The target was a DUF427 domain-containing protein from Pseudomonadota.

Target sequence: MTHTAIWHGKVIAASDRTLEVGGYVYFPRESVQMELLTASARTADDLKCPHGVRFYDLADGGAVSKRAAWSYEAPQPAMKPVDHWIGFWEDVEIK

Starting nanobody, numbered sequentially along its chain: DVQLQASGGGSVQAGGSLRLSCVASQNIYSFRGMGWYRQVPGSQRERVALIFIDLPYYAGSVEGRFTISRDNAKNSIYLQMNNLKPEDSAVYYCRAYLSRAYWGQGTQVTVSS

Predicted structure:
Amino acid sequence: MTHTAIWHGKVIAASDRTLEVGGYVYFPRESVQMELLTASARTADDLKCPHGVRFYDLADGGAVSKRAAWSYEAPQPAMKPVDHWIGFWEDVEIK
Amino acid sequence: DVQLQASGGGSVQAGGSLRLSCVASQNIYSFRGMGWYRQVPGSQRERVALIFIDLPYYAGSVEGRFTISRDNAKNSIYLQMNNLKPEDSAVYYCRAYLSRAYWGQGTQVTVSS
Repeated sequence: MTHTAIWHGKVIAASDRTLEVGGYVYFPRESVQMELLTASARTADDLKCPHGVRFYDLADGGAVSKRAAWSYEAPQPAMKPVDHWIGFWEDVEIK
Repeated sequence: DVQLQASGGGSVQAGGSLRLSCVASQNIYSFRGMGWYRQVPGSQRERVALIFIDLPYYAGSVEGRFTISRDNAKNSIYLQMNNLKPEDSAVYYCRAYLSRAYWGQGTQVTVSS
């Protein structure tokens, strides 16, 4: 599938090999400007996820969107197709 | 387009309770996240409570007092607000995320001491 992720007017990911799983669009890691992402502190609620969810903050200059991206980094079989792929939400637009 | 209708605001005494409702114009199973934000005049909207990837998240100032819930059959989310304080007074907005964020109309909550 083809998608573009836009954050504050900037293209932060673009791929023609995205997948939609469980109603969410996932980008291959190589299609994402990973330098804008910093792993968020893991919360107790994050630990309840059976797929090993990791949240990331988006930051570029003075703009910060905390926990605006996520990745399943220990997925069970249902989420294996997007293992370590990146999903976006919050103030990110997926086109 | 997604339309969101928030309701349930009102005036209560400190220590009281209110329940906010937000009804979506379409099935909410496909929403990536839904939640509640609040705003006082002159300030930015702040996140209050959120359901995202089937997990609830709360602002520290409301944790233990507020509960977010979802009823897919009614295309609705709710915010149960208990032990209300004057600092909870704000306009409350529901928000849904699909491919981008959508906002409902605000509903006023006023807590008097």

Every statement about binding here rests on a computed assessment of a modelled complex, and neither structures nor outcomes were measured.

## Mutant 1: S30T/L55S

In the starting nanobody, S30 in CDR1 had no steady contact with the target, while L55 in CDR2 lay against target K48 and C49. The S30T/L55S mutant was predicted to bind more weakly than the start and could not be placed reliably. Serine probably offered too little nonpolar surface to replace leucine, although the two substitutions were not separated.

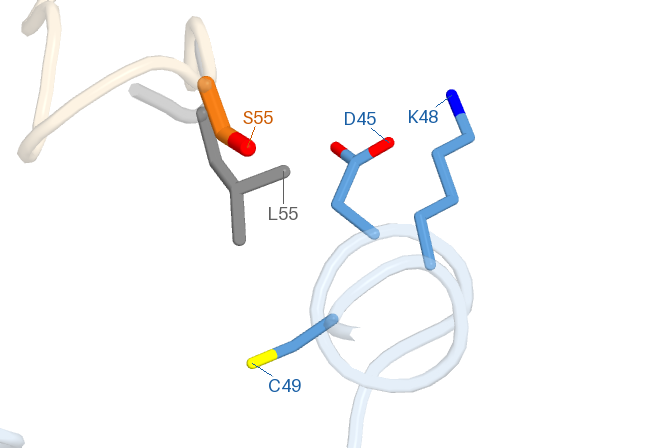
L55S overlaid on the earlier pose near target D45, K48 and C49, with the old side chain gray, the new one orange and target residues blue. Throughout, dashed lines are the polar contacts of just the one model drawn; a bond that most other predictions lack is treated as absent in the text.

## Mutant 2: R32T/F52Y

R32T changed a CDR1 residue that touched target Y24 and hydrogen-bonded to it through the backbone. F52Y added a hydroxyl to a CDR2 ring nestled among target Y24, F55, W70 and W89. The pair scored far below the current lead, still the starting design, and gave no dependable binding geometry. Burying a hydroxyl among aromatic rings may have been costly, as may shortening the arginine.

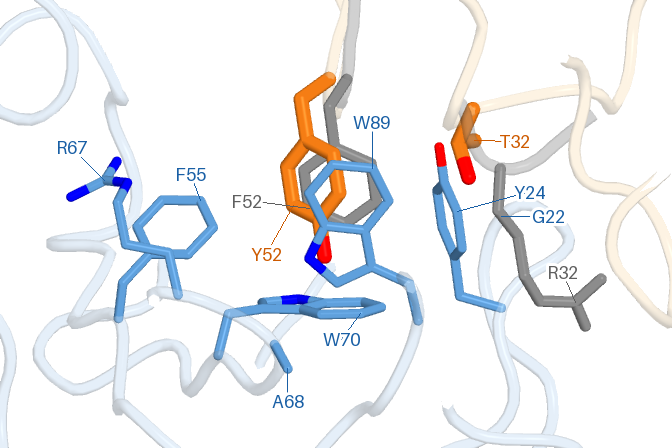
R32T/F52Y overlaid on the earlier pose, with target Y24, F55, W70 and W89.

## Mutant 3: R32Y

R32Y alone put an aromatic ring in place of the arginine beside target Y24. Predicted binding was weaker, and the mutant's placement was uncertain. Tyrosine could in principle make the same backbone hydrogen bond, so the loss suggested that arginine's charge or flexibility mattered.

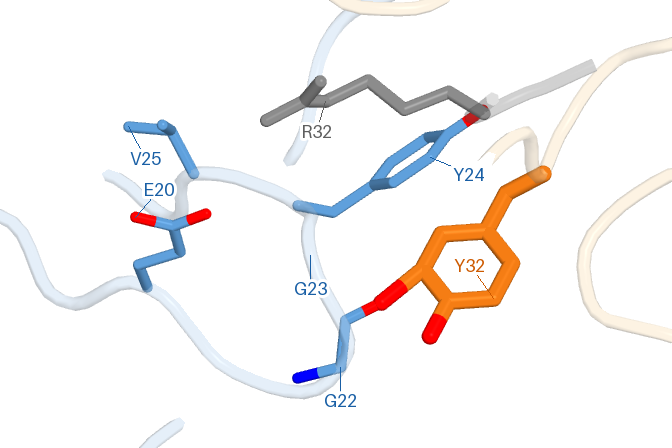
R32Y beside target E20, G23 and Y24.

## Mutant 4: L50F/R95V

L50F enlarged a CDR2 residue resting on target W89. R95V replaced a CDR3 arginine that formed a salt bridge with target E90 and a hydrogen bond to its backbone. This mutant scored below the current lead, without a trustworthy model of the complex. Valine could supply neither polar interaction, a plausible cause, though crowding by phenylalanine may also have contributed.

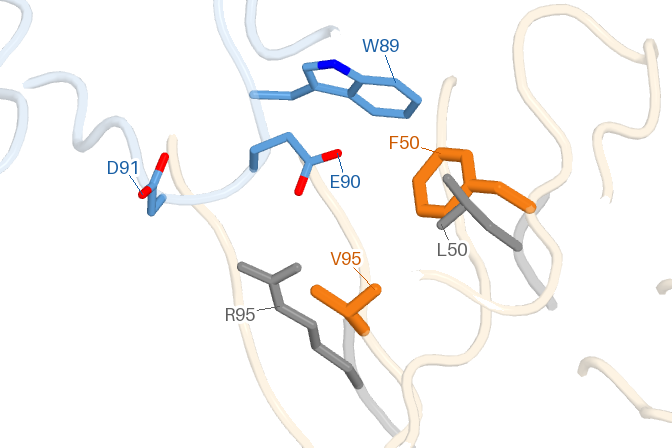
L50F/R95V with target W89, E90 and D91.

## Mutant 5: L55M

L55M exchanged the branched leucine against target K48 and C49 for a longer, unbranched side chain. It was predicted to bind more weakly, and its contacts could not be established. Since methionine is also nonpolar, shape seemed to count here as well as hydrophobicity.

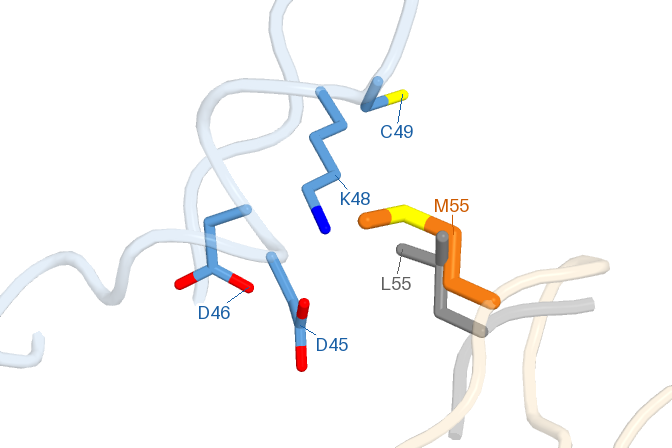
L55M near target D45, D46, K48 and C49.

## Mutant 6: Y97F

Y97 in CDR3 leaned on target W89 and hydrogen-bonded to the backbone of target V92. Removing its hydroxyl with Y97F gave a mutant that scored below the current lead. No reliable pose emerged, but with the ring preserved, loss of the hydrogen bond was the simplest explanation.

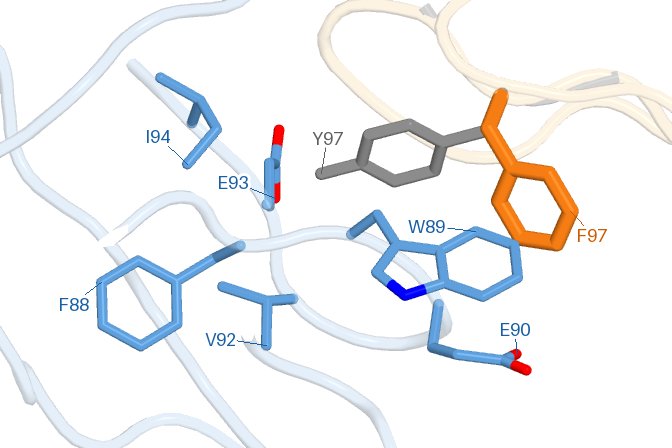
Y97F overlaid on the earlier pose, with target W89, E90 and V92.

## Mutant 7: L55F

L55F introduced an aromatic ring where the nanobody's leucine met target K48 and C49. The prediction was for weaker binding, with no well-defined complex. Serine, methionine and phenylalanine had now all appeared here in lower-scoring mutants, suggesting that this patch suited leucine's size and branching.

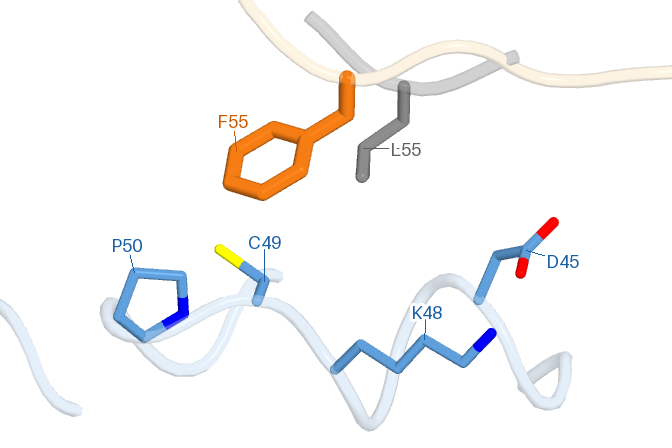
Nanobody substitution L55F beside target D45, K48, C49 and P50.

## Mutant 8: F52M

F52M placed a flexible side chain where the CDR2 phenylalanine contacted target Y24, F55, W70 and W89. The mutant was predicted to bind more tightly and became the current lead.

M52 kept only the contacts with the tryptophans. Elsewhere, nanobody I53 gained a backbone hydrogen bond to target Y24, framework R47 bonded to the backbone of target K66, and P56 met target D45. Nanobody Y57 lost its hydrogen bond to target D46 and its contact with target F55. Removing the rigid ring may have let CDR2 settle more comfortably as a whole.

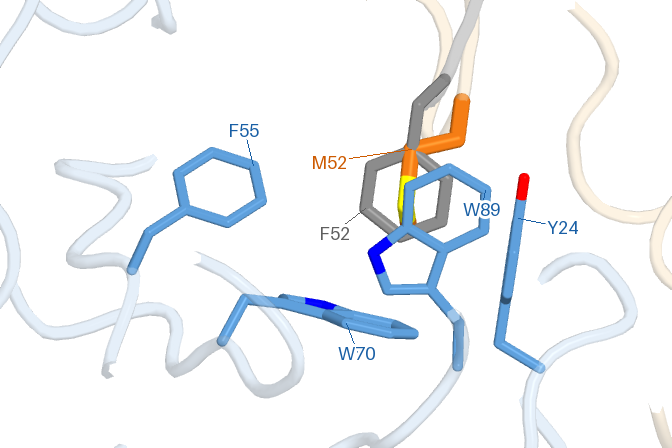
F52M among target Y24, F55, W70 and W89.

## Mutant 9: M52L

M52L replaced the new methionine, which touched target W70 and W89, with a branched residue. It scored above the current lead and was carried forward. L52 reached target F55 as well as both tryptophans, and nanobody R47 came to rest against target K66. Meanwhile, R32 lost its backbone bond to target Y24, and I53 lost contact with target F55. Leucine probably filled the aromatic pocket with less flexibility to give up than methionine.

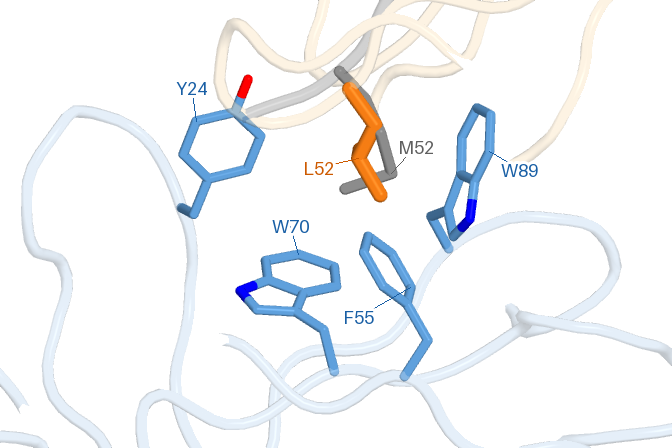
M52L with target Y24, F55, W70 and W89.

## Mutant 10: I53L/P56L

I53L/P56L altered two CDR2 residues. I53 touched target Y24, W70 and Y72 and made a backbone hydrogen bond to Y24, while P56 sat against target D45. Tighter binding was predicted, so both substitutions entered the current lead.

L53 kept the hydrogen bond and traded target Y72 for F55, whereas L56 only grazed D45. Nanobody R32 gained contact with target G23, Y37 lost a hydrogen bond to target E90, and R47 left target K66 to lie near the similarly charged R67. A better fit of leucine at 53 could explain the gain, but so could freeing the backbone from proline.

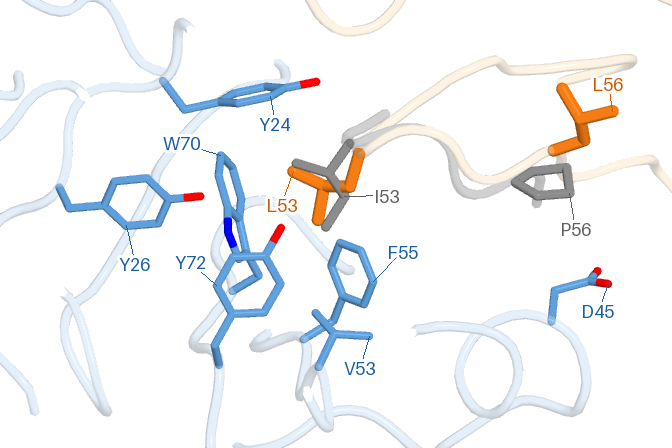
I53L/P56L with target Y24, D45, F55, W70 and Y72.

## Mutant 11: R100F

R100 in CDR3 lay along target E93, and R100F made it aromatic and uncharged. The mutant scored far below the current lead and could not be positioned with confidence. Although no salt bridge had been modelled there, a positive side chain probably suited the acidic neighbour much better than a nonpolar ring.

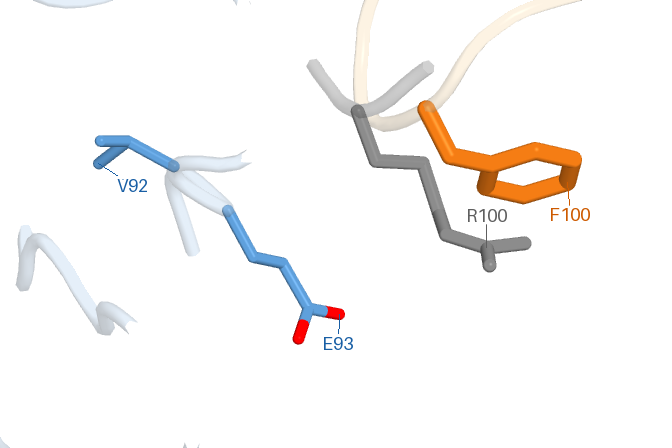
R100F beside target V92 and E93.

## Mutant 12: L53V

L53V shortened the CDR2 leucine that contacted target Y24, F55 and W70 and bonded to Y24 through its backbone. It was predicted to bind much more weakly, leaving its contacts uncertain. Valine, smaller than either leucine or the original isoleucine, likely could not reach far enough into the aromatic cluster.

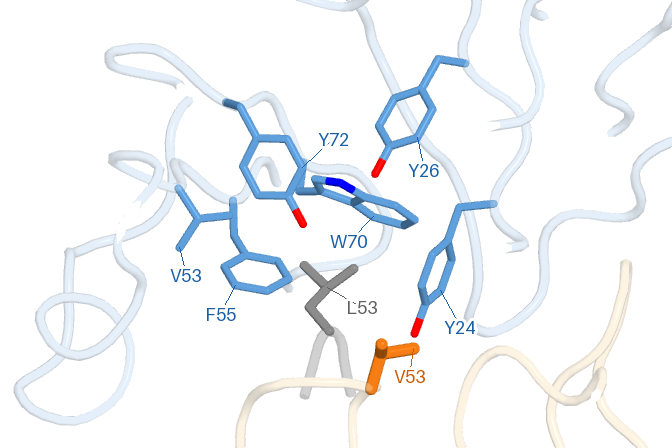
L53V overlaid on the earlier pose, with target Y24, F55, W70 and Y72.

## Mutant 13: L52R

In the current lead, L52 rested on target F55 and W89, and L52R brought a positive charge to that spot. This mutant scored far lower and yielded no credible pose. Phenylalanine, methionine and leucine had all been accommodated here, so the likely penalty came from burying a long, charged side chain in a hydrophobic pocket.

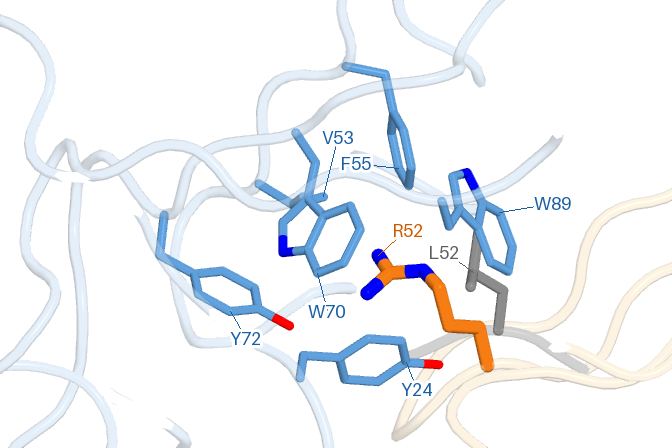
L52R among target Y24, F55, W70 and W89.

## Mutant 14: G33A

G33 in CDR1 only brushed target Y24 and W89. G33A added a methyl group, and the mutant scored above the current lead, taking its place. A33 packed against target W89, with no contacts gained or lost elsewhere. The methyl probably filled a small gap beside the tryptophan and may also have steadied the loop.

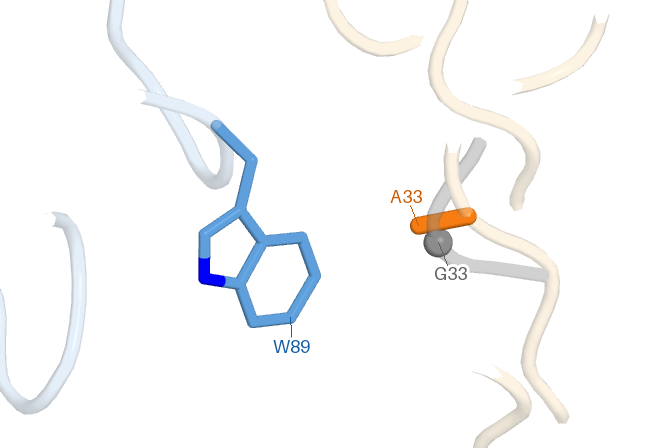
G33A next to target W89.

## Mutant 15: Y97P

Y97P replaced the CDR3 tyrosine that lay against target W89, E90 and V92 and hydrogen-bonded to the V92 backbone. Much weaker binding was predicted, and the arrangement of the complex was unclear. The drop was larger than for Y97F in the starting design, plausibly because proline removed the aromatic ring along with the hydroxyl and also constrained the backbone.

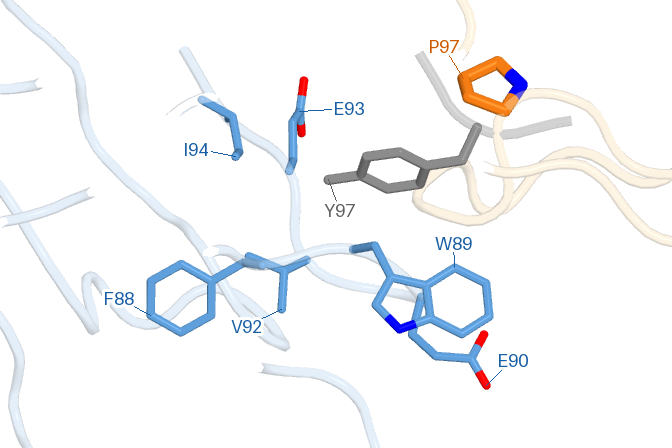
Y97P overlaid on the earlier pose, with target W89, E90 and V92.

## Mutant 16: Y58M/S99R

Y58M changed a CDR2 residue with no lasting target contact. S99R changed a CDR3 serine that touched target I94 and shared a backbone-to-backbone hydrogen bond with it. The mutant scored about level with the current lead, and neither substitution was kept.

M58 also made no steady contact. R99 preserved the interactions with target I94 and added a salt bridge to E20, a hydrogen bond to H3 and contact with V25. However, nanobody R32 lost its own salt bridge to target E20, L53 its backbone bond to target Y24, and Y97 its packing against target V92. The gains and losses may have cancelled, with the two arginines competing for one glutamate.

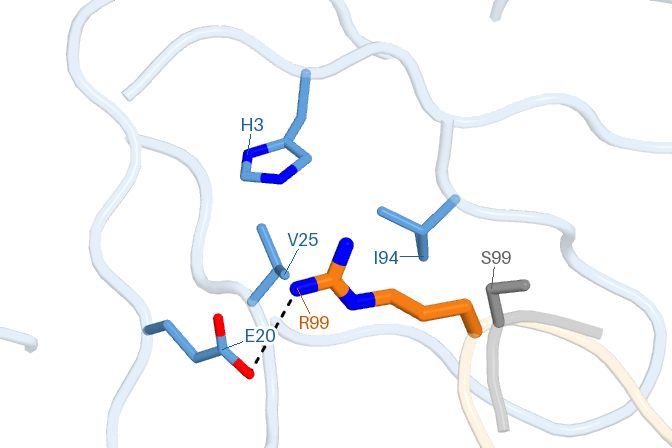
S99R with target H3, E20, V25 and I94.

## The resulting design

The best design carried G33A/F52L/I53L/P56L, with position 52 reached by way of methionine. It was predicted to bind far more tightly than the start, and its interface was modelled with confidence.

Final sequence: DVQLQASGGGSVQAGGSLRLSCVASQNIYSFRAMGWYRQVPGSQRERVALILLDLLYYAGSVEGRFTISRDNAKNSIYLQMNNLKPEDSAVYYCRAYLSRAYWGQGTQVTVSS

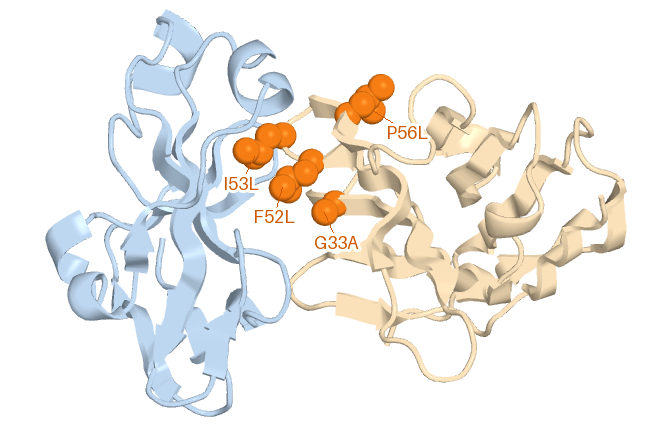
The whole final complex, with the target pale blue, the nanobody pale orange and side chains that differ from the start as orange spheres.

## What the predictions favored

Against the target's aromatic cluster of Y24, F55, W70 and W89, the predictions favored well-fitted aliphatic side chains: leucine at nanobody positions 52 and 53, and alanine at 33, alongside the retained L50. The gain from L53 was never separated from that of L56. Leucine was also the preferred residue at nanobody position 55, against target K48 and C49.

Around this core, the favored designs kept their polar partners: R32 by target E20 and Y24, R95 at target E90, and R100 along target E93. Nanobody Y97, with its hydroxyl, and the backbone of residue 99 bonded to the target's main chain at V92 and I94, respectively.

The predictions argued against a charge at nanobody position 52, a shorter side chain at 53, a reshaped one at 55, loss of the tyrosine at 97, and uncharged replacements for the arginines at 32, 100 and probably 95. Extra contacts offered no predicted benefit at 99, where they came with the loss of existing ones.